# An antibody Fv against ribosomal protein uL30

The target was large ribosomal subunit protein uL30 from unclassified Acidobacteriota: MSAAKKKQKTLTIQQVKSGIGRPEKHKKVLKSLGFTRLNQVRELADAPQIRGQIGKIPHLVVILGEEDAK

The starting Fv, numbered sequentially along each chain, was: VH: EVQLVQSGRGLVRPGGSLRLSCAASGFTFSDSIMSWVRQGPGMGLEWVSTILETGNSSYYVDSVKGRFTISRDNSKDTLFLHMTSLRAEDTAVYYCAKKAQGIGSPLVFDSWGQGTLVTVSS VL: DIVMTQSPSTLSASVGDRVTITCRASQSIKNDLAWYQQKPGKAPKLLMYKASNLHTGVPSRFSGSGSGTEFTLTISSLQTDDFATYYCQKPSLSSSTFGPGTKVEIK

The two are predicted to dock like this:
Amino acid sequence: MSAAKKKQKTLTIQQVKSGIGRPEKHKKVLKSLGFTRLNQVRELADAPQIRGQIGKIPHLVVILGEEDAK
Amino acid sequence: EVQLVQSGRGLVRPGGSLRLSCAASGFTFSDSIMSWVRQGPGMGLEWVSTILETGNSSYYVDSVKGRFTISRDNSKDTLFLHMTSLRAEDTAVYYCAKKAQGIGSPLVFDSWGQGTLVTVSS
Amino acid sequence: DIVMTQSPSTLSASVGDRVTITCRASQSIKNDLAWYQQKPGKAPKLLMYKASNLHTGVPSRFSGSGSGTEFTLTISSLQTDDFATYYCQKPSLSSSTFGPGTKVEIK
Repeated sequence: MSAAKKKQKTLTIQQVKSGIGRPEKHKKVLKSLGFTRLNQVRELADAPQIRGQIGKIPHLVVILGEEDAK
Repeated sequence: EVQLVQSGRGLVRPGGSLRLSCAASGFTFSDSIMSWVRQGPGMGLEWVSTILETGNSSYYVDSVKGRFTISRDNSKDTLFLHMTSLRAEDTAVYYCAKKAQGIGSPLVFDSWGQGTLVTVSS
Repeated sequence: DIVMTQSPSTLSASVGDRVTITCRASQSIKNDLAWYQQKPGKAPKLLMYKASNLHTGVPSRFSGSGSGTEFTLTISSLQTDDFATYYCQKPSLSSSTFGPGTKVEIK
């Protein structure tokens, strides 16, 4: 039998706008993505639920890159 | 005022090593994604390497992987490029560059150092 | 891998001319494209990002357009300060790629 390893892609994302003065829903999405400060960069697994959360706040978070797992 | 002040020129033989530095001021260095971009004589621009704001992750163009190491010292607001196993084709002006912040922009460079000439000659 | 090309490689023009520079990507990059200006012996200067957004402090005679695989930088009335080499860039965290450049020279 062969041990085929699935490649796990990562997303590198950045908070580019402040959550201050934004709807509470958007602040909760920032927190769920693990952001604690403006300009913070997060490296997360590329999964549908993560992309869905990013899509809720496209004005606050940008995808910098999509990488294969290291 | 954003300033990126780079170390002076280097002359090395093939197989040699050199460390470039880039001193930053006028912005919060520890929040900034930083890169090196080089330009060979009479050539266009070539991206070399990028380091994330904490230094936890780094990325390299294939031609320098395993030979070059980007690093940063956030306590001294300084970016470095440690180059080893240098080749003639690494001869270029090396620029440090800062990723633009504060807008939903792509990974583009809004501030650049003055450049450091690195000559690798046999 | 994405290959960026530019045309023309060199362009001769006079002050007051309308100048158009083209950048092409080997596959769609949507609008994720930047433009830089570089003068001899100087570092590049950011002109535009996201194909059409003018960077702060850049004169309004510069404009950009395009999406997908073809992009243009236009200088509506060329001035003496605009004689330089222009590079397009596909920004990327791990594989950022510049075009080969278009040199704009005095006629």

Every structure here, and every gain, loss or tie in binding, is a computational estimate rather than a measurement.

## CDR-H2 and its neighbors

The first mutant combined heavy-chain E53Q + S57R with light-chain L93N. E53 had formed a salt bridge with the target's R37, and it both rested against V41 and hydrogen-bonded to its backbone. S57 had hydrogen-bonded to target E43, while L93 lay against target T12 and G65.

Relative to the starting design, our initial reference, this mutant was predicted to bind far worse. It could not be placed reliably on the target. Losing a charge pair and a greasy contact may both have mattered, but the effects could not be separated.

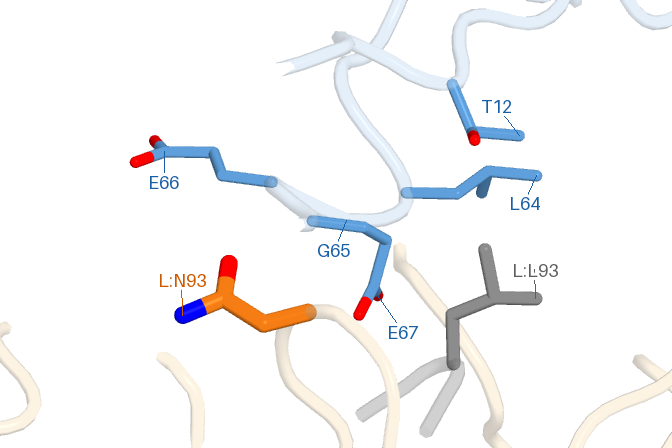
Light-chain L93N overlaid on the earlier pose near target T12, L64, G65 and E67, with the old side chain gray, the new one orange and target residues blue. Throughout, dashed lines are the polar contacts of just the one model drawn; the discussion ignores those that don't recur across predictions.

Heavy-chain E53A + K99Y + G104F changed the partner of target R37 again, along with a lysine that hydrogen-bonded to target Q14 and a glycine that grazed target V16. Association was predicted to be strongly disfavored relative to the reference, and no dependable complex emerged. Alanine cannot make a salt bridge, and the aromatic rings may have been hard to accommodate.

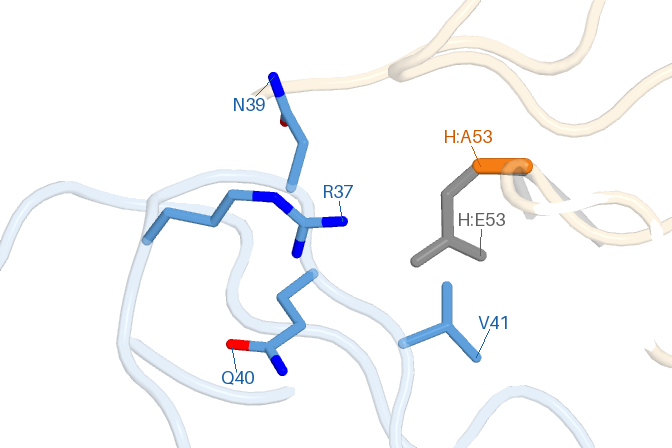
Heavy-chain E53A overlaid on the earlier pose beside target R37, N39 and V41.

Heavy-chain G102Q added a side chain to a CDR-H3 glycine whose backbone hydrogen-bonded to target K17. The mutation was predicted to impair binding severely, and it left the binding mode unresolved. Glycine permits unusual backbone angles that this loop may have needed, though the contacts offered no clear explanation.

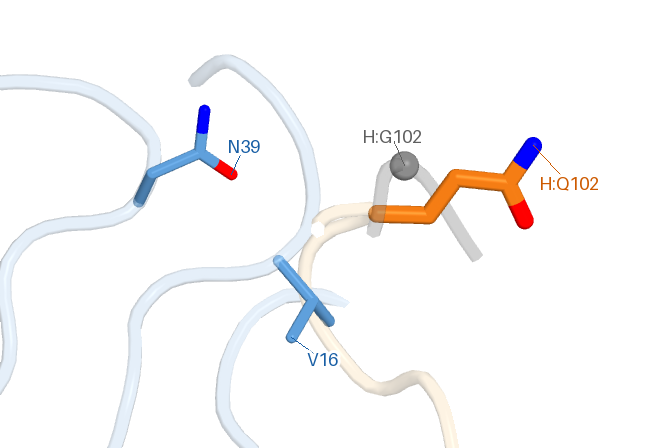
Heavy-chain G102Q overlaid on the earlier pose near target V16 and N39.

Next came heavy-chain S57N + Y59L with light-chain L93R. S57 and Y59 had both hydrogen-bonded to target E43, Y59 also leaned on target E67, and L93 covered target T12 and G65. Compared with the reference, the mutant was expected to bind much more weakly, with no trustworthy placement. Removing both hydroxyls beside E43 while putting a charge in place of leucine may have disturbed too much of this edge.

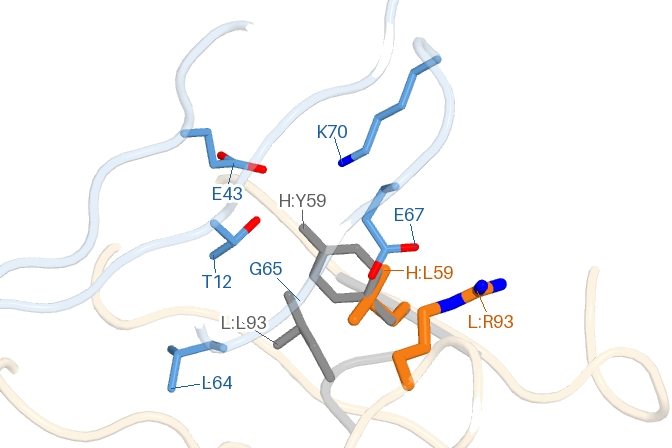
Light-chain L93R and heavy-chain Y59L overlaid on the earlier pose around target T12, E43, G65 and E67.

## Along the CDR-H3 loop

Heavy-chain L107I swapped in an isomer of the leucine that sat against target L64. Association was computed to be disfavored relative to the reference. The isoleucine only brushed L64 and the whole Fv shifted, losing the heavy-chain Y59 contact with target E67 and the hydrogen bonds from heavy-chain K99 and G102 to target Q14 and K17. A small change in shape seems to have altered how the loop seated.

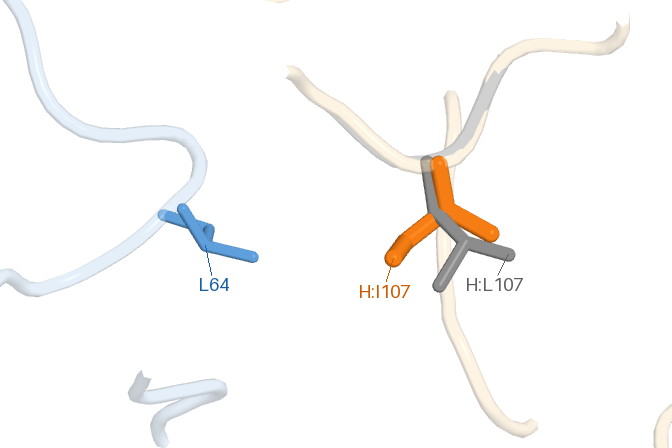
Heavy-chain L107I beside target L64, with the old binder overlaid on the new pose.

Heavy-chain E53D + G102Q + G104L shortened the acid that engaged target R37 and V41, and replaced the glycines next to target K17 and V16. Together, these mutations were predicted to improve binding, and the mutant became the reference.

D53 kept contact with V41 but gave up the salt bridge and hydrogen bond. Q102 retained the backbone bond to K17 and reached target L38, while L104 settled against target V16 and H59. Elsewhere on the heavy chain, L52 picked up target T12 and Y59 lost its bond to target E43. The added nonpolar contact plausibly outweighed the polar losses. Since G102Q had fared badly alone, its effect apparently depended on the accompanying changes.

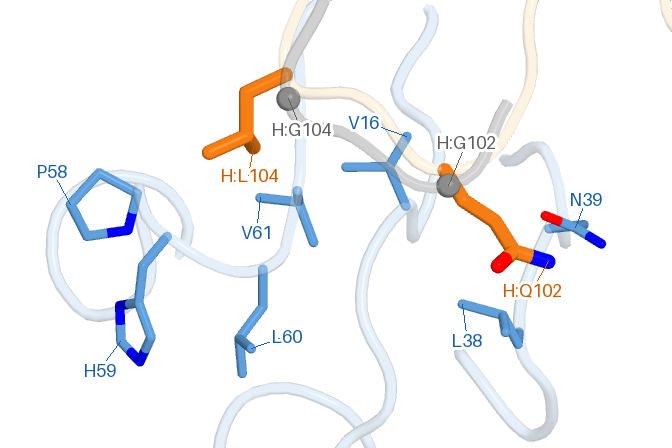
Heavy-chain G104L and G102Q among target V16, L38, N39 and H59.

Heavy-chain Q102W + I103Y + L104Q rewrote the same stretch, where Q102 met target K17 and L38, I103 skimmed target V16, and L104 covered V16 and target H59. Against the new reference, it was predicted to bind far worse, and its position on the target was uncertain. The large rings may have crowded the loop, and glutamine would be a more polar partner for V16.

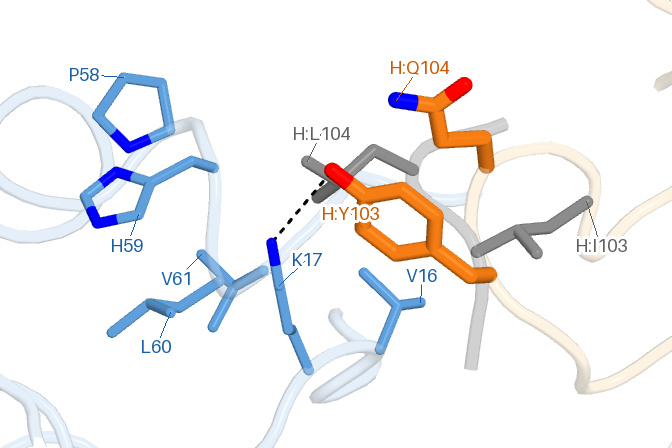
Heavy-chain L104Q and I103Y near target V16, K17 and H59.

Heavy-chain S105D replaced a serine in light contact with target V62 and L64. For the binder carrying it, predicted association was heavily disfavored, and no convincing pose was found. A likely reason is that a carboxylate next to these hydrocarbon side chains would shed water without gaining a polar partner.

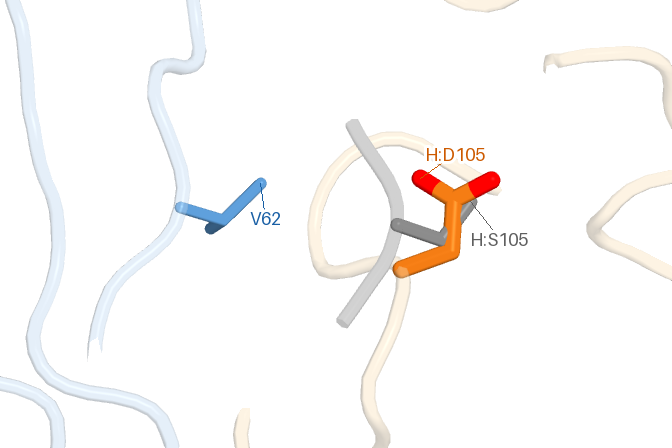
Heavy-chain S105D overlaid on the earlier pose next to target V62.

## Around target Q14, N39 and V16

The next mutant joined heavy-chain N56S + Q101N to light-chain S92L. N56 had no consistent target contact, Q101 only grazed target N39, and S92 sat at the fringe of target L64. Introducing the set improved modelled binding, and it was carried forward as the reference.

S56 now hydrogen-bonded to target E43, and N101 hydrogen-bonded to target Q14 while nestling against N39. L92 remained marginal to L64. Heavy-chain P106 came into contact with target V62 and L64, while heavy-chain L107 lost its hold on L64. The shorter polar side chains may have fitted their partners better, though no mutation was tested alone.

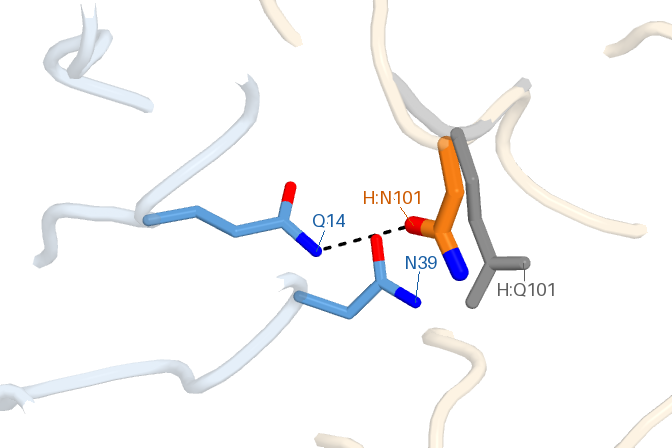
Heavy-chain Q101N with target Q14 and N39.

Heavy-chain N101H + S105G with light-chain S94Y altered the asparagine at target Q14 and N39, the serine skimming target V62, and a serine hydrogen-bonded to target E67. Relative to the reference, this combination was computed to bind far worse and had no reliable arrangement. The rings may have been too large for short hydrogen bonds, or glycine may have loosened the loop.

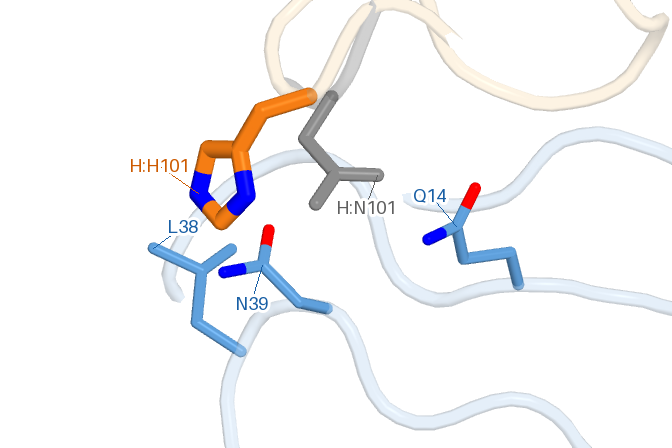
Heavy-chain N101H overlaid on the earlier pose near target Q14, L38 and N39.

Heavy-chain L104A trimmed the side chain lying against target V16 and H59. The predicted association was less favorable than that of the reference. Alanine made only glancing contact with V16 and target V62, and a new salt bridge from heavy-chain D31 to target R37 did not compensate. This single mutation suggested that leucine's nonpolar bulk was useful here.

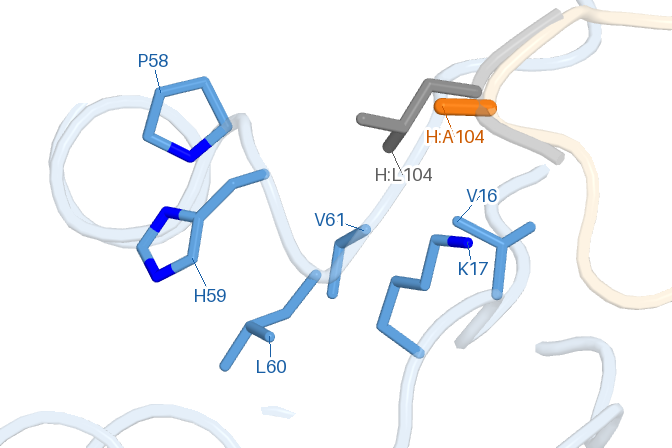
Heavy-chain L104A near target V16, P58 and H59.

## The edge formed by target E43, L64 and E67

Heavy-chain S57N + S105G with light-chain L92D changed the serine bonded to target E43 and the residues lightly touching target V62 and L64, respectively. These mutations were expected to impair binding sharply, and the complex could not be modelled with confidence. Aspartate beside L64 was one plausible cause, but S57N and S105G had each appeared in another unfavorable combination.

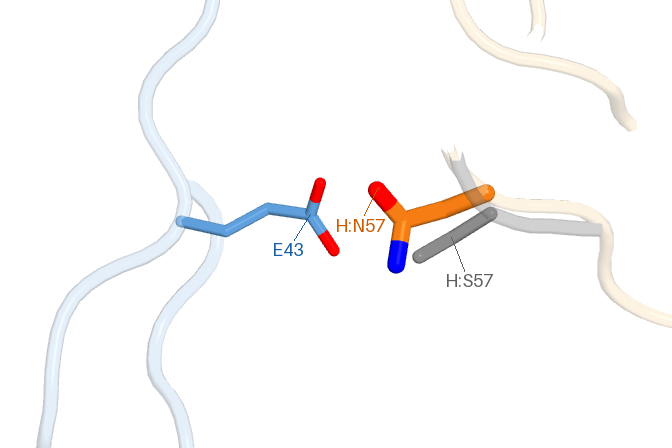
Heavy-chain S57N overlaid on the earlier pose beside target E43.

Heavy-chain S57R + Q102L with light-chain S94R replaced the serines hydrogen-bonded to target E43 and E67. It also replaced the glutamine that met target K17 and L38 and, in this reference, hydrogen-bonded to target N39. The mutant was predicted to bind much worse than the reference.

Even so, R57 formed salt bridges with E43 and E67, and R94 paired with E67. L102 kept the K17 and L38 contacts but lost the N39 bond, and heavy-chain S56 lost its bond to E43. Salt bridges between flexible surface residues often yield little, and these may not have repaid the lost hydrogen bonds.

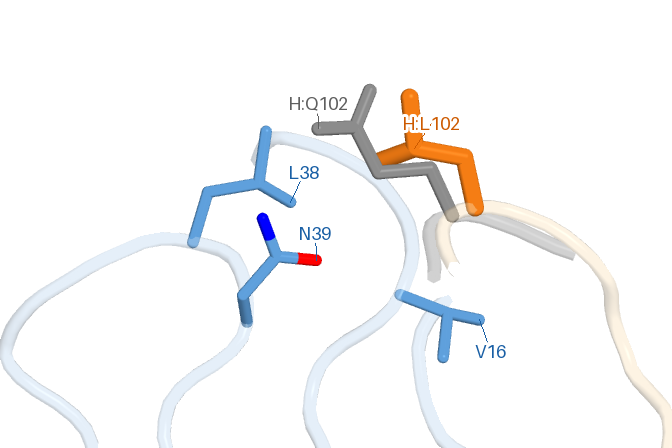
Heavy-chain Q102L near target V16, L38 and N39.

Light-chain L93F enlarged a leucine that by now lay against target T12 and L64 and shared a backbone-to-backbone hydrogen bond with L64. With this mutation, computed association was strongly disfavored. Phenylalanine contacted L64 and target G65, but the T12 contact and backbone bond disappeared, as did the contact between heavy-chain P106 and target V62. The site appeared to need leucine's shape as well as its hydrophobicity.

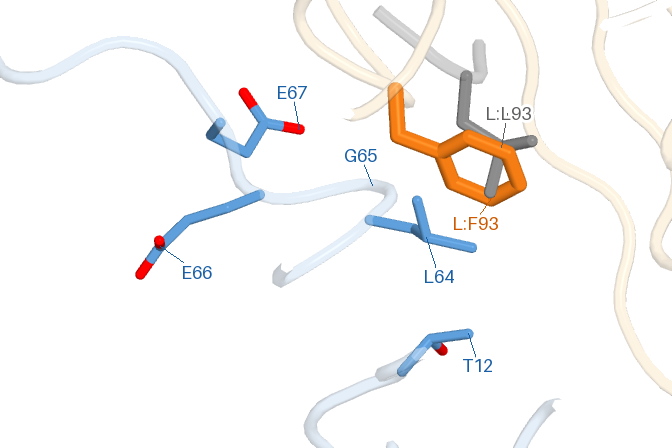
Light-chain L93F near target T12, L64 and G65.

Heavy-chain Y59F with light-chain L92Y + L93P changed the tyrosine against target E67, the leucine at the margin of target L64, and the leucine engaging L64 and target T12. The set was predicted to weaken binding greatly and gave no credible pose. Proline lacks a backbone NH and restricts the loop, so it may have disrupted the pairing with L64, although the other mutations could have contributed.

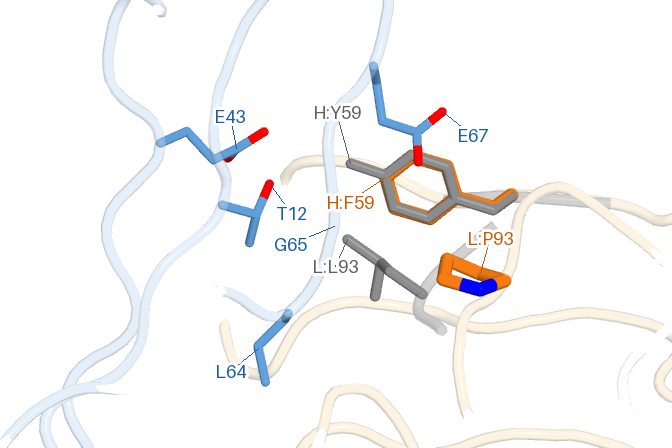
Heavy-chain Y59F and light-chain L93P overlaid on the earlier pose around target T12, E43, L64 and E67.

Heavy-chain L107V shortened a leucine that no longer had steady contact with the target. Relative to the reference, the mutant was predicted to bind better, and it was kept. Valine just brushed target L64, heavy-chain P106 lost its L64 contact, and heavy-chain D31 gained a salt bridge with target R37.

The contacts did not fully explain the gain, though a smaller side chain may have let the loop settle. The unfavorable L107I had been made in a different background, where leucine still engaged L64.

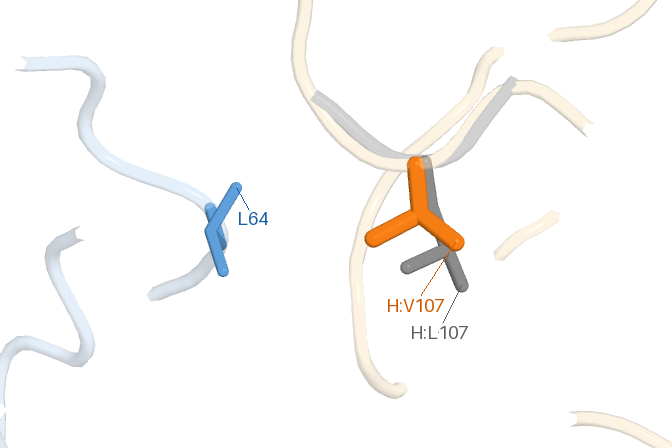
Heavy-chain L107V beside target L64.

## What this target wants from a binder

The best design carried heavy-chain E53D + N56S + Q101N + G102Q + G104L + L107V and light-chain S92L. It had a confidently modelled interface and was predicted to bind far better than the start.

Its sequence was: VH: EVQLVQSGRGLVRPGGSLRLSCAASGFTFSDSIMSWVRQGPGMGLEWVSTILDTGSSSYYVDSVKGRFTISRDNSKDTLFLHMTSLRAEDTAVYYCAKKANQILSPVVFDSWGQGTLVTVSS VL: DIVMTQSPSTLSASVGDRVTITCRASQSIKNDLAWYQQKPGKAPKLLMYKASNLHTGVPSRFSGSGSGTEFTLTISSLQTDDFATYYCQKPLLSSSTFGPGTKVEIK

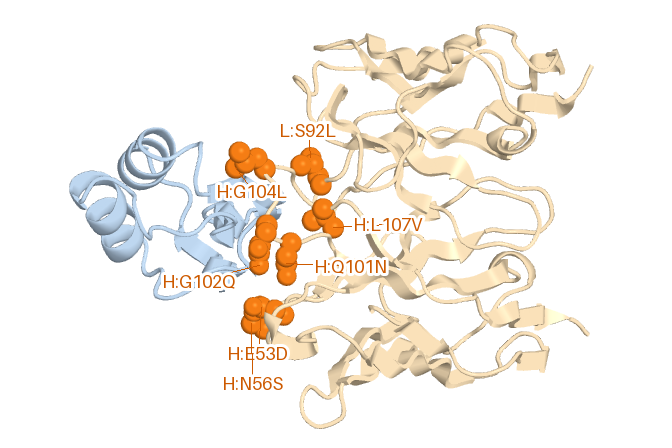
The final complex, with the target pale blue, the binder pale orange and side chains that differ from the start as orange spheres.

The predictions favored well-fitted nonpolar side chains over the target's exposed strands and adjoining loops. Single mutations supported leucine at heavy-chain 104, against target V16, H59 and V62, and at light-chain 93, against target T12 and L64. They also favored valine at heavy-chain 107 in the later background. Heavy-chain I33, L52 and D53 covered target V41, and heavy-chain P106 met V62.

Polar sites seemed to suit mostly compact hydrogen-bonding partners, though this evidence came largely from combinations. Heavy-chain S56 and S57 served target E43, and light-chain S94 served target E67, with heavy-chain Y59 alongside. Heavy-chain K99 and N101 bonded to target Q14, while heavy-chain D31 paired with target R37. Heavy-chain Q102 linked target K17, L38 and N39, but it was favored only when introduced with E53D + G104L.

The predictions argued against an acid beside target V62 and L64, a small side chain at heavy-chain 104, and a ring at light-chain 93. Combinations that added aromatics to CDR-H3 or arginines near target E43 and E67 also fared poorly. Close fit and preserved backbone hydrogen bonds appeared to count for more than extra bulk or charge.